# Side-chain changes in a minibinder against a *Roseobacter* phage integrase

The starting design was a 64-residue minibinder that lay with two helices against a phage integrase from *Roseobacter* sp. CCS2, or possibly a single domain of it. Nothing was tested at the bench, so all structures and effects on binding described here are computed predictions.

Target sequence: MREEFEIVATDRARLVYELCLGLGQRIGDILKIRWDHINDGHYDLTQGKTGKFLRIPLTDRLKSYLDTVEKKGLTVITDNVGRPVKYRTIA

Starting design: HPSRRELFEELDRVVEEFLELADRMPEGGLSPEAAEGFHIGELARKQREKLERMGELLEEIKAQ

Computed backbone of the complex, before any changes:
């Protein structure tokens, strides 16, 4: 029998884990990953200070997983109502 | 031998800690060079450890 906290914990953890596993090199600000930056099997990233544009190919695993994820808001990682998650003022 | 509830509580804690590490970088902060040309090896190591623990916990929960 599964409780609501089990569902919430595993869904969020799986999402974080799969994003990090699939994007590997550029997970320093995972909270800012956006759905509209995913195009043609790639994640489009502009590095802030340099302005350098990167296209990170999605693995088949990550792409397949993301196809199953409900898009609740602008960012891939959100709270239960689709708002971006922020920790620096909450900690 | 942790209980099922303890596994989920640890999973949630590990995820929170991982995301807090990701979110705590100073905005325009104390050393702009730290974000660009500085190796963040200790931060990356901590994040990698937590990511590995997430995977272990997810597999253990799935095996139940």
């Amino acid at each position: 029998m599964r409780e609501e906290f089990e569902i919430v914990a595993t869904d969020r953890a799986r999402l974080v884990y799969e994003l990090c596993l699939g994007l590997g090199q550029r997970i320093g600000d995972i909270l800012k990953i956006r759905w509209d930056h995913i195009n043609d099997g790639h994640y489009d990233l502009t590095q802030g200070k340099t302005g350098k544009f990167l296209r990170i190919p999605l693995t088949d695993r990550l792409k397949s997983y993301l196809d199953t994820v409900e898009k609740k808001g602008l960012t891939v990682i959100t709270d239960n109502v689709g708002r971006p998650v922020k920790y620096r003022t909450i900690a | 031998h942790p209980s099922r509830r303890e596994l989920f509580e640890e999973l949630d804690r590990v995820v929170e800690e991982f995301l807090e590490l990701a979110d705590r970088m100073p905005e325009g902060g104390l050393s702009p060079e730290a974000a660009e040309g500085f190796h963040i090896g200790e931060l990356a190591r901590k994040q990698r450890e937590k990511l590995e623990r997430m995977g272990e916990l997810l597999e253990e929960i799935k095996a139940q």

The binder's first helix ran along a helical stretch of the target, from Phe5 to Cys20. Binder residues Phe8, Leu11, Val15 and Phe18 packed on this surface, while Arg4 formed a salt bridge with target Glu6, and Asp12 and Glu16 with target Arg12. Further along, binder Leu19, Glu20 and Asp23 gathered around target Tyr87. The second helix laid Leu51, Met54 and Leu58 against target Tyr17, and Ile61 against target Thr10.

Each trial changed one binder residue in the incumbent, the best design up to that point, and was judged against it.

## 1. Binder position 8

Isoleucine in place of Phe8 improved predicted binding, and the variant became the incumbent. Near the start of the first helix, the phenyl ring had packed on target Phe5, Glu6 and Thr10. Isoleucine kept the last two, and binder Arg5 gained packing on target Glu6, although some packing further along the helix was lost. A compact hydrophobic side chain may have let this end settle more comfortably.

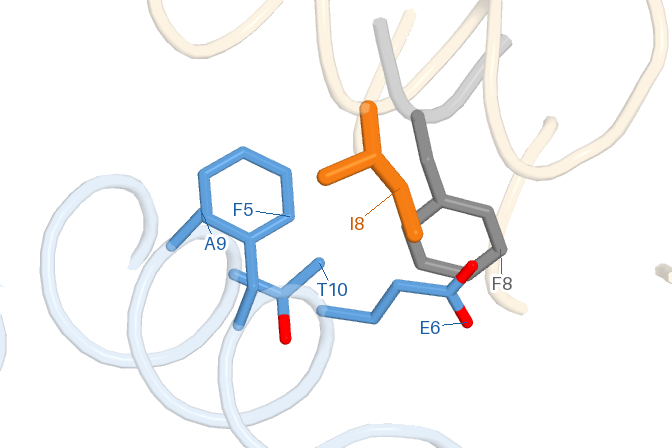
Isoleucine in place of Phe8 beside target Phe5, Glu6, Ala9 and Thr10, with the old side chain gray, the new one orange and target residues blue. In every panel, a dashed line is a polar contact in that particular model; a bond that most other predictions lack is treated as absent in the text.

## 2. Binder position 11

With alanine in place of Leu11, predicted binding was unchanged, and leucine stayed. It had packed from the first helix on target Thr10 and Ala13, whereas alanine only grazed Ala13. Binder Asp23 meanwhile gained packing on target Leu31 and Tyr87. Either the leucine contributed little or these distant gains offset its loss.

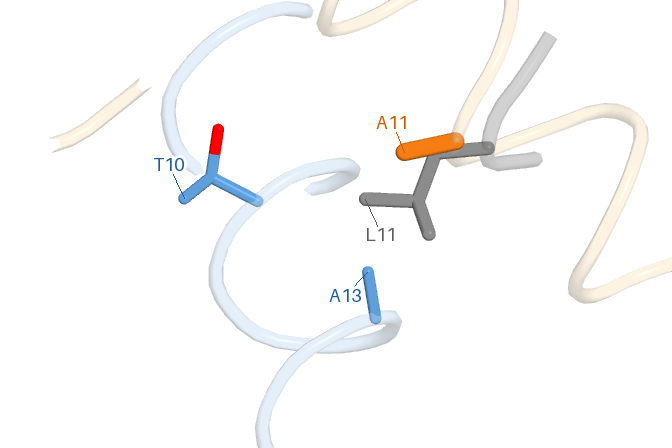
Alanine in place of Leu11, with target Thr10 and Ala13.

## 3. Binder position 22

Glutamate in place of Ala22 made no appreciable difference to predicted binding and was not kept. Late in the first helix, alanine had scarcely reached target Gly28. Glutamate packed on target Asp29 and Ile30 and hydrogen-bonded to their backbone, but brought its negative charge close to that of Asp29. Repulsion may have cancelled the benefit.

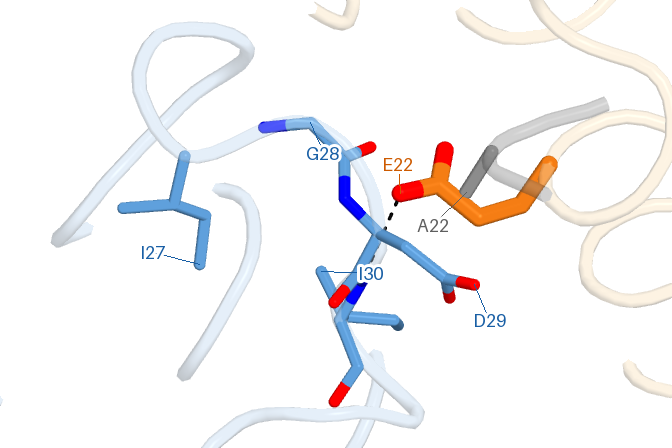
Glutamate in place of Ala22, with target Ile27, Gly28, Asp29 and Ile30.

## 4. Binder position 8

Predicted binding was greatly reduced by glutamate in place of Ile8. Isoleucine had packed on target Glu6 and Thr10, but the variant could not be placed reliably on the target. A carboxylate here would probably have had to shed water and sit beside the acidic Glu6, both costly. Isoleucine was retained.

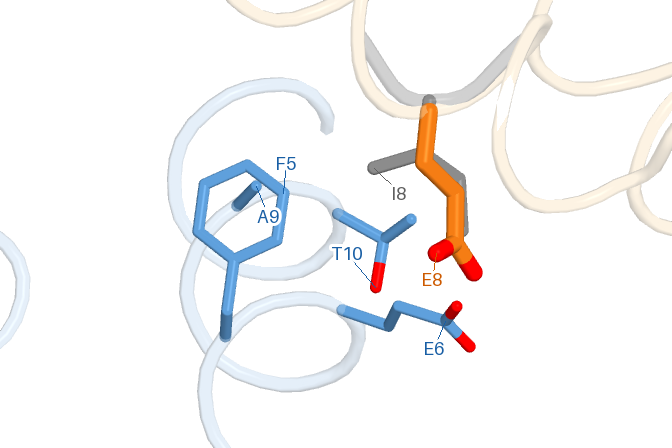
Glutamate in place of Ile8, laid onto the earlier design's pose, with target Phe5, Glu6, Ala9 and Thr10.

## 5. Binder position 58

Phenylalanine in place of Leu58 improved predicted binding and was carried forward alongside Ile8. Both side chains packed from the second helix on target Ala13, Arg14 and Tyr17, and the broader ring plausibly covered this patch more fully. The first helix also gained packing, through binder Val15 on target Arg12, Phe18 on target Ile30 and Asp23 on target Leu31.

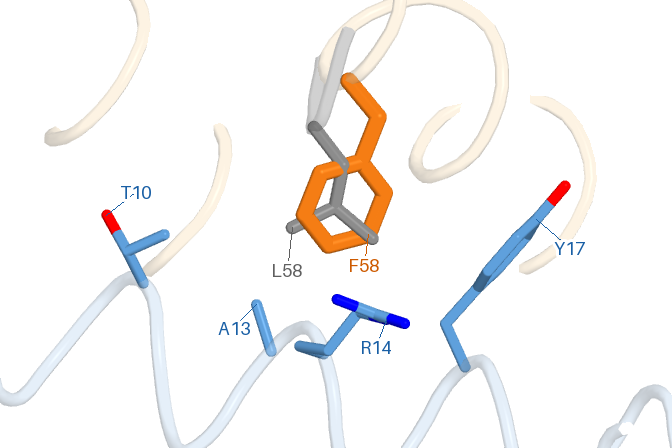
Phenylalanine in place of Leu58, with target Thr10, Ala13, Arg14 and Tyr17.

## 6. Binder position 51

Isoleucine in place of Leu51 left predicted binding essentially unchanged, so the incumbent stood. Each packed from the second helix on target Tyr17 and Cys20. The two are equal in size and similarly hydrophobic, and the site seemed indifferent to where the side chain branched.

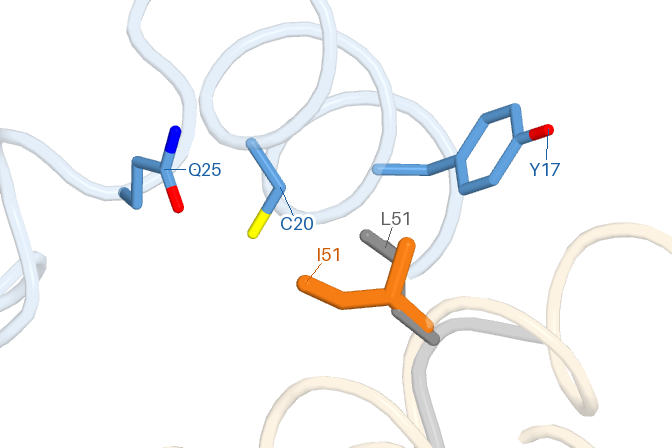
Isoleucine in place of Leu51, with target Tyr17, Cys20 and Gln25.

## 7. Binder position 51

Aspartate in place of Leu51 sharply reduced predicted binding and was discarded. The packing on target Tyr17 and Cys20 vanished as the binder adopted a different pose, in which aspartate formed a salt bridge with target Arg26, packed on target Ile27 and Tyr87, and hydrogen-bonded to the latter. The original, largely nonpolar site probably could not accommodate a charge, and the new polar contacts did not compensate.

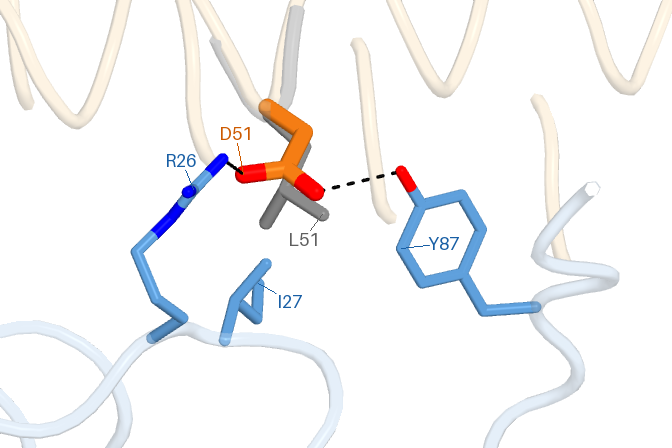
Aspartate in place of Leu51, with the old binder laid onto the new pose and target Arg26, Ile27 and Tyr87 drawn.

## 8. Binder position 12

Asparagine in place of Asp12 reduced predicted binding, and aspartate remained. In the first helix, it had packed on target Phe5 and Ala9 and formed a salt bridge with target Arg12. The neutral amide only brushed target Ala9, Thr10 and Ala13, and binder Arg5, Ile8 and Glu9 also lost packing. Since the two side chains are similar in shape, the charge was probably what had steadied this region.

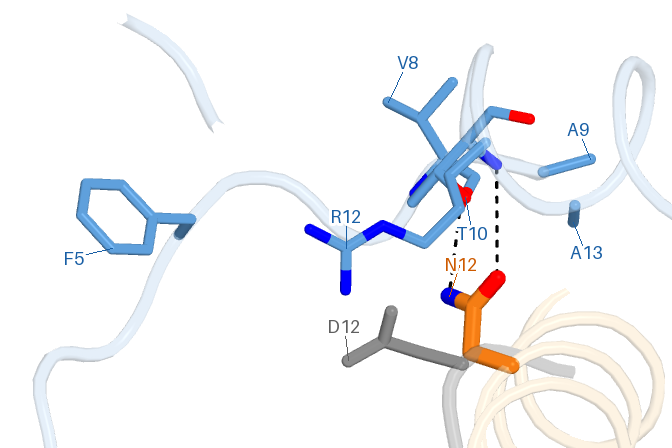
Asparagine in place of Asp12, with target residues including Phe5, Ala9 and Arg12.

## 9. Binder position 11

A large reduction in predicted binding followed from phenylalanine in place of Leu11, which was not adopted. Leucine had packed on target Ala13 in the incumbent, and the ring reached target Tyr17 as well. However, the pose shifted, and binder Arg5 and Glu9 lost their packing at the target's Phe5 end. The ring may have wedged the helices apart.

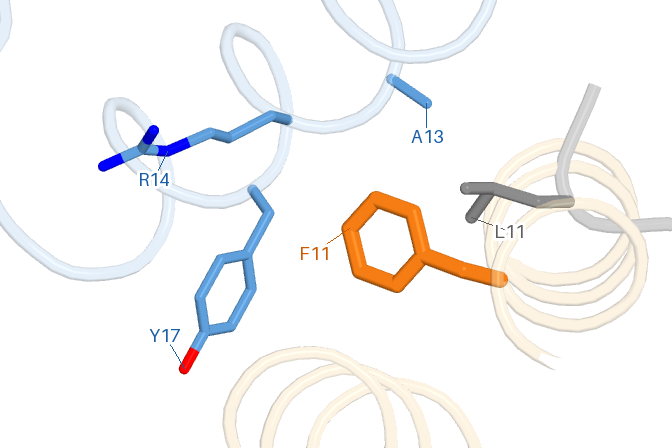
Phenylalanine in place of Leu11, with target Ala13, Arg14 and Tyr17.

## 10. Binder position 11

Histidine in place of Leu11 greatly reduced predicted binding, leaving the incumbent as it was. No dependable pose emerged, so nothing could be compared with leucine's packing on target Ala13. A rigid, polar ring probably suited this close approach poorly, since the methyl group of Ala13 offered it no hydrogen bond.

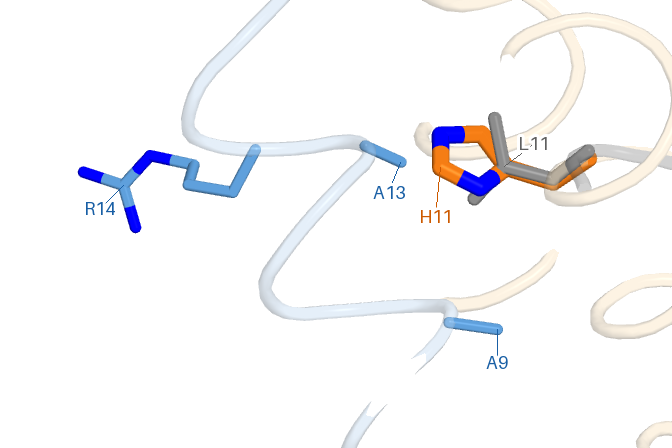
Histidine in place of Leu11, laid onto the earlier design's pose, with target Ala9, Ala13 and Arg14.

## 11. Binder position 11

With tyrosine in place of Leu11, predicted binding was severely reduced, and leucine was again kept. The binder's position became too uncertain to tell what replaced the contact with target Ala13. Alanine had been tolerated while rings of differing polarity had not, which suggested a limit on size and shape.

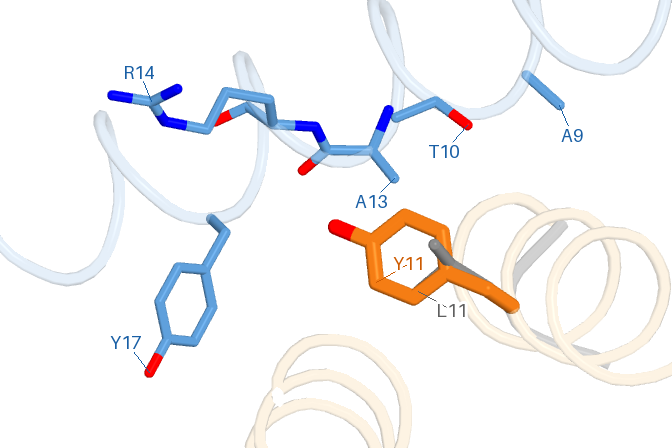
Tyrosine in place of Leu11, laid onto the earlier design's pose, with target Ala9, Thr10, Ala13, Arg14 and Tyr17.

## 12. Binder position 48

Predicted binding was unchanged with methionine in place of Arg48, and the change was dropped. Both side chains made only glancing contact from the second helix with target Gln25. At this margin of the interface, the positive charge apparently mattered little.

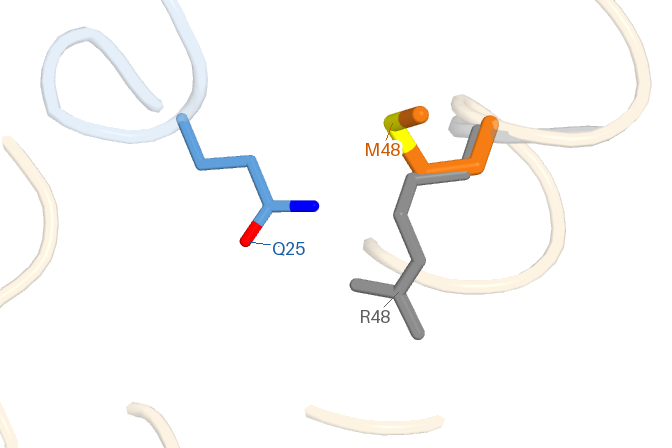
Methionine in place of Arg48, with target Gln25.

## 13. Binder position 19

Phenylalanine in place of Leu19 reduced predicted binding and was set aside. From the first helix, leucine had packed on target Val16, Leu31 and Tyr87, and the ring added target Ile30. Yet binder Val15 lost its packing on target Arg12, Phe18 its packing on target Ile30, and Glu16 its hydrogen bond to target Tyr87. The larger side chain seemed to gain contact at its neighbors' expense.

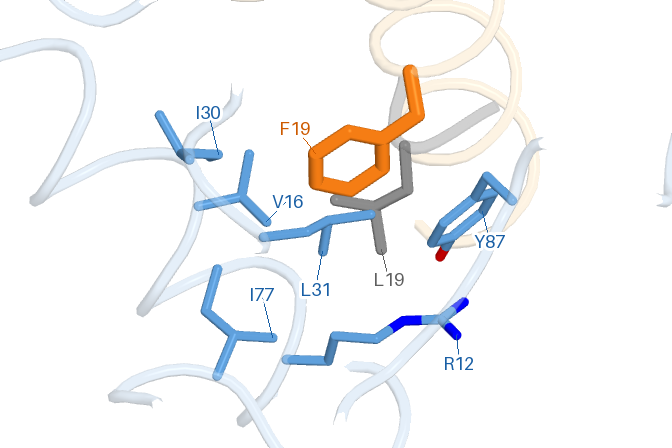
Phenylalanine in place of Leu19, with target residues including Val16, Ile30, Leu31 and Tyr87.

## 14. Binder position 20

Proline in place of Glu20 caused a steep reduction in predicted binding and was rejected. Glutamate had packed on target Tyr87, whereas the variant had no well-defined placement. Proline lacks the backbone amide hydrogen that a helix needs, so distortion of the first helix was a likelier cause than the loss of that contact.

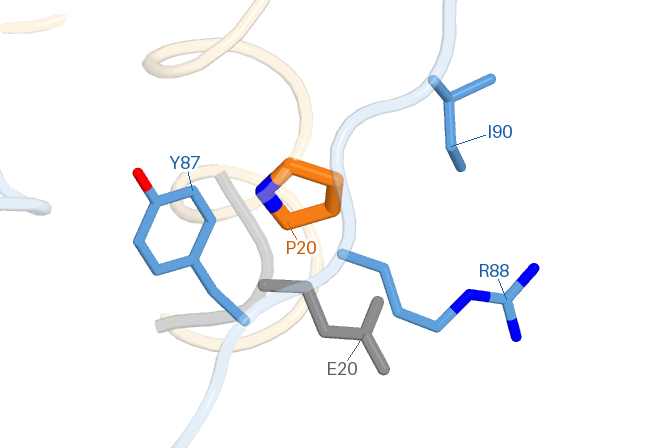
Proline in place of Glu20, with target Tyr87, Arg88 and Ile90.

## 15. Binder position 22

Predicted binding was greatly reduced with histidine in place of Ala22, so alanine stayed. It had rested lightly against the target from Gly28 to Leu31. Histidine hydrogen-bonded to the backbone of target Gly28, but binder Val15, Glu16 and Phe18 lost the same contacts as in trial 13. The ring may have disturbed the helix's seating, although the earlier tolerance of glutamate argued against size as the whole explanation.

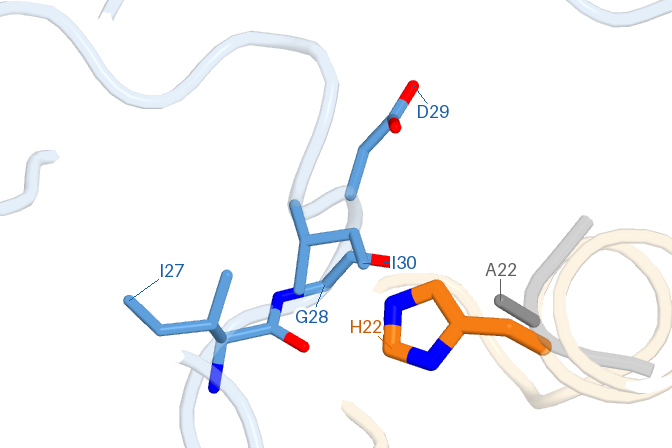
Histidine in place of Ala22, with the old binder laid onto the new pose and target Ile27, Gly28, Asp29 and Ile30 drawn.

## 16. Binder position 8

Tyrosine in place of Ile8 greatly reduced predicted binding and was not retained. Packing on target Glu6 gave way to a hydrogen bond with target Thr10, while binder Arg5, Glu9 and Asp12 lost packing on target Glu6 or Phe5. The starting design had accommodated phenylalanine here, so the added hydroxyl, through its length or polarity, may have unseated this end of the helix.

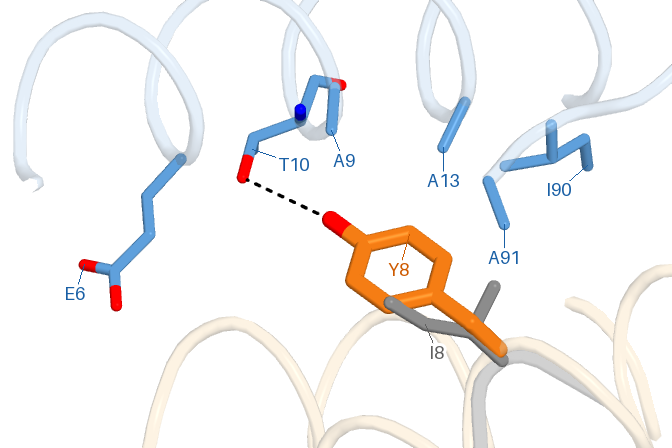
Tyrosine in place of Ile8, with the old binder laid onto the new pose and target residues including Glu6, Ala9 and Thr10 drawn.

## 17. Binder position 41

Valine in place of Gly41 improved predicted binding and joined Ile8 and Phe58 in a new incumbent. Neither residue made lasting contact with the target from this second-helix position. Elsewhere, binder Leu19 gained packing on target Ile30, and binder loop residues Gly28 and Leu30 gained backbone hydrogen bonds to target Asp29 and Gln47, respectively. Replacing flexible glycine may have stiffened the helix and helped position the preceding loop.

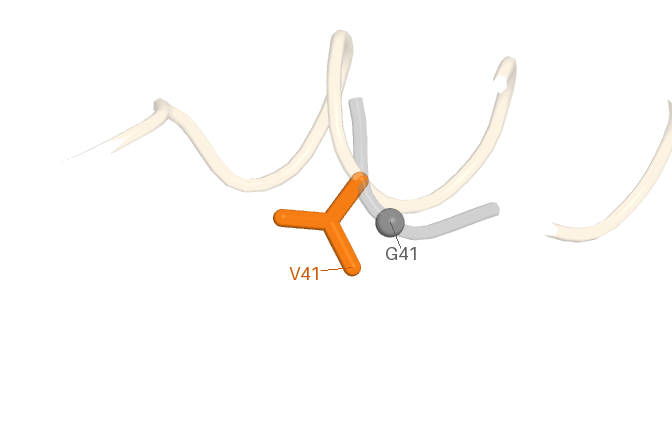
Valine in place of Gly41, with no target residue near enough to be drawn.

## 18. Binder position 51

Isoleucine in place of Leu51, now in the presence of Val41, again left predicted binding unchanged, and leucine was kept. Packing on target Tyr17 and Cys20 persisted, reinforcing the inference that either aliphatic shape served.

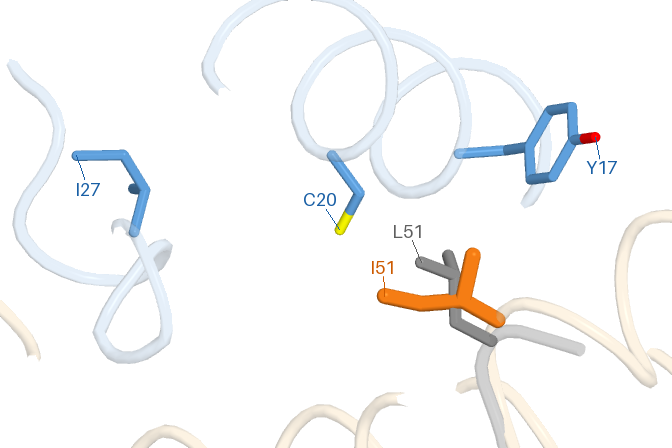
Isoleucine in place of Leu51, with target Tyr17, Cys20 and Ile27.

## 19. Binder position 22

Methionine in place of Ala22 sharply reduced predicted binding, and the incumbent stood. Alanine had packed on target Leu31, whereas methionine met target Gly28 and Ile30 in a shifted pose. Binder Val15 and Glu16 lost packing on target Arg12, and Phe18 on target Ile30. Added bulk may have displaced the helix. Glutamate had perhaps offset that cost with its backbone hydrogen bonds, but it was tried in an earlier incumbent, so the comparison was uncertain.

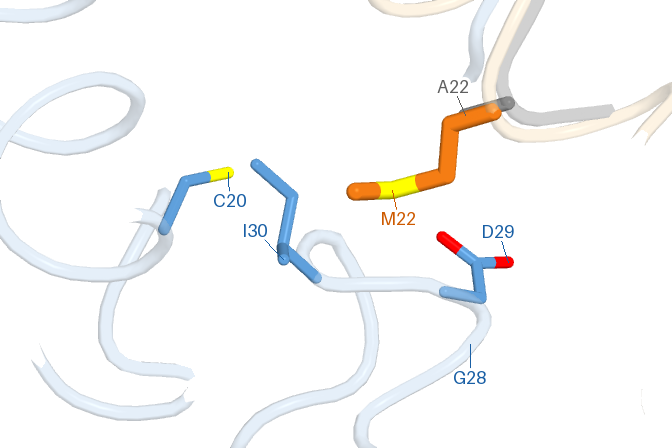
Methionine in place of Ala22, with the old binder laid onto the new pose and target Cys20, Gly28, Asp29 and Ile30 drawn.

## The final design and the target's preferences

The best design carried isoleucine in place of Phe8, valine in place of Gly41 and phenylalanine in place of Leu58. Its predicted binding was greatly improved over the start, and its interface was modelled with confidence.

Final design: HPSRRELIEELDRVVEEFLELADRMPEGGLSPEAAEGFHIVELARKQREKLERMGELFEEIKAQ

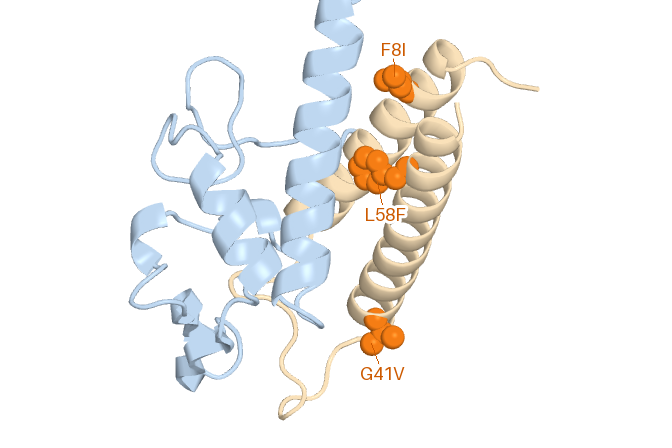
The whole final complex, with the target pale blue, the binder pale orange and the side chains that differ from the start as orange spheres.

The predictions favored hydrophobic side chains fitted to each part of the target's helical face: isoleucine at binder position 8 against Glu6, leucine or alanine at 11 against Ala13, leucine or isoleucine at 51 against Tyr17 and Cys20, and phenylalanine at 58 over Ala13, Arg14 and Tyr17. Leucine suited position 19, among target Val16, Ile30, Leu31 and Tyr87, and alanine sufficed at 22. Negative charge was favored at 12, opposite target Arg12. Away from the interface, valine was preferred to glycine at 41.

Binder Val15, Glu16, Phe18, Asp23 and Met54 also carried the modelled interface, as did the loop, whose Glu33 and Glu36 paired with target Lys52 and Lys49, but none of these was varied.

The predictions disfavored acidic residues at binder positions 8 and 51, tyrosine at 8, aromatic rings at 11 and 19, histidine or methionine at 22, and proline within the first helix at 20. Across these trials, a new contact generally counted for little when it came at the cost of that helix's existing hold on the target.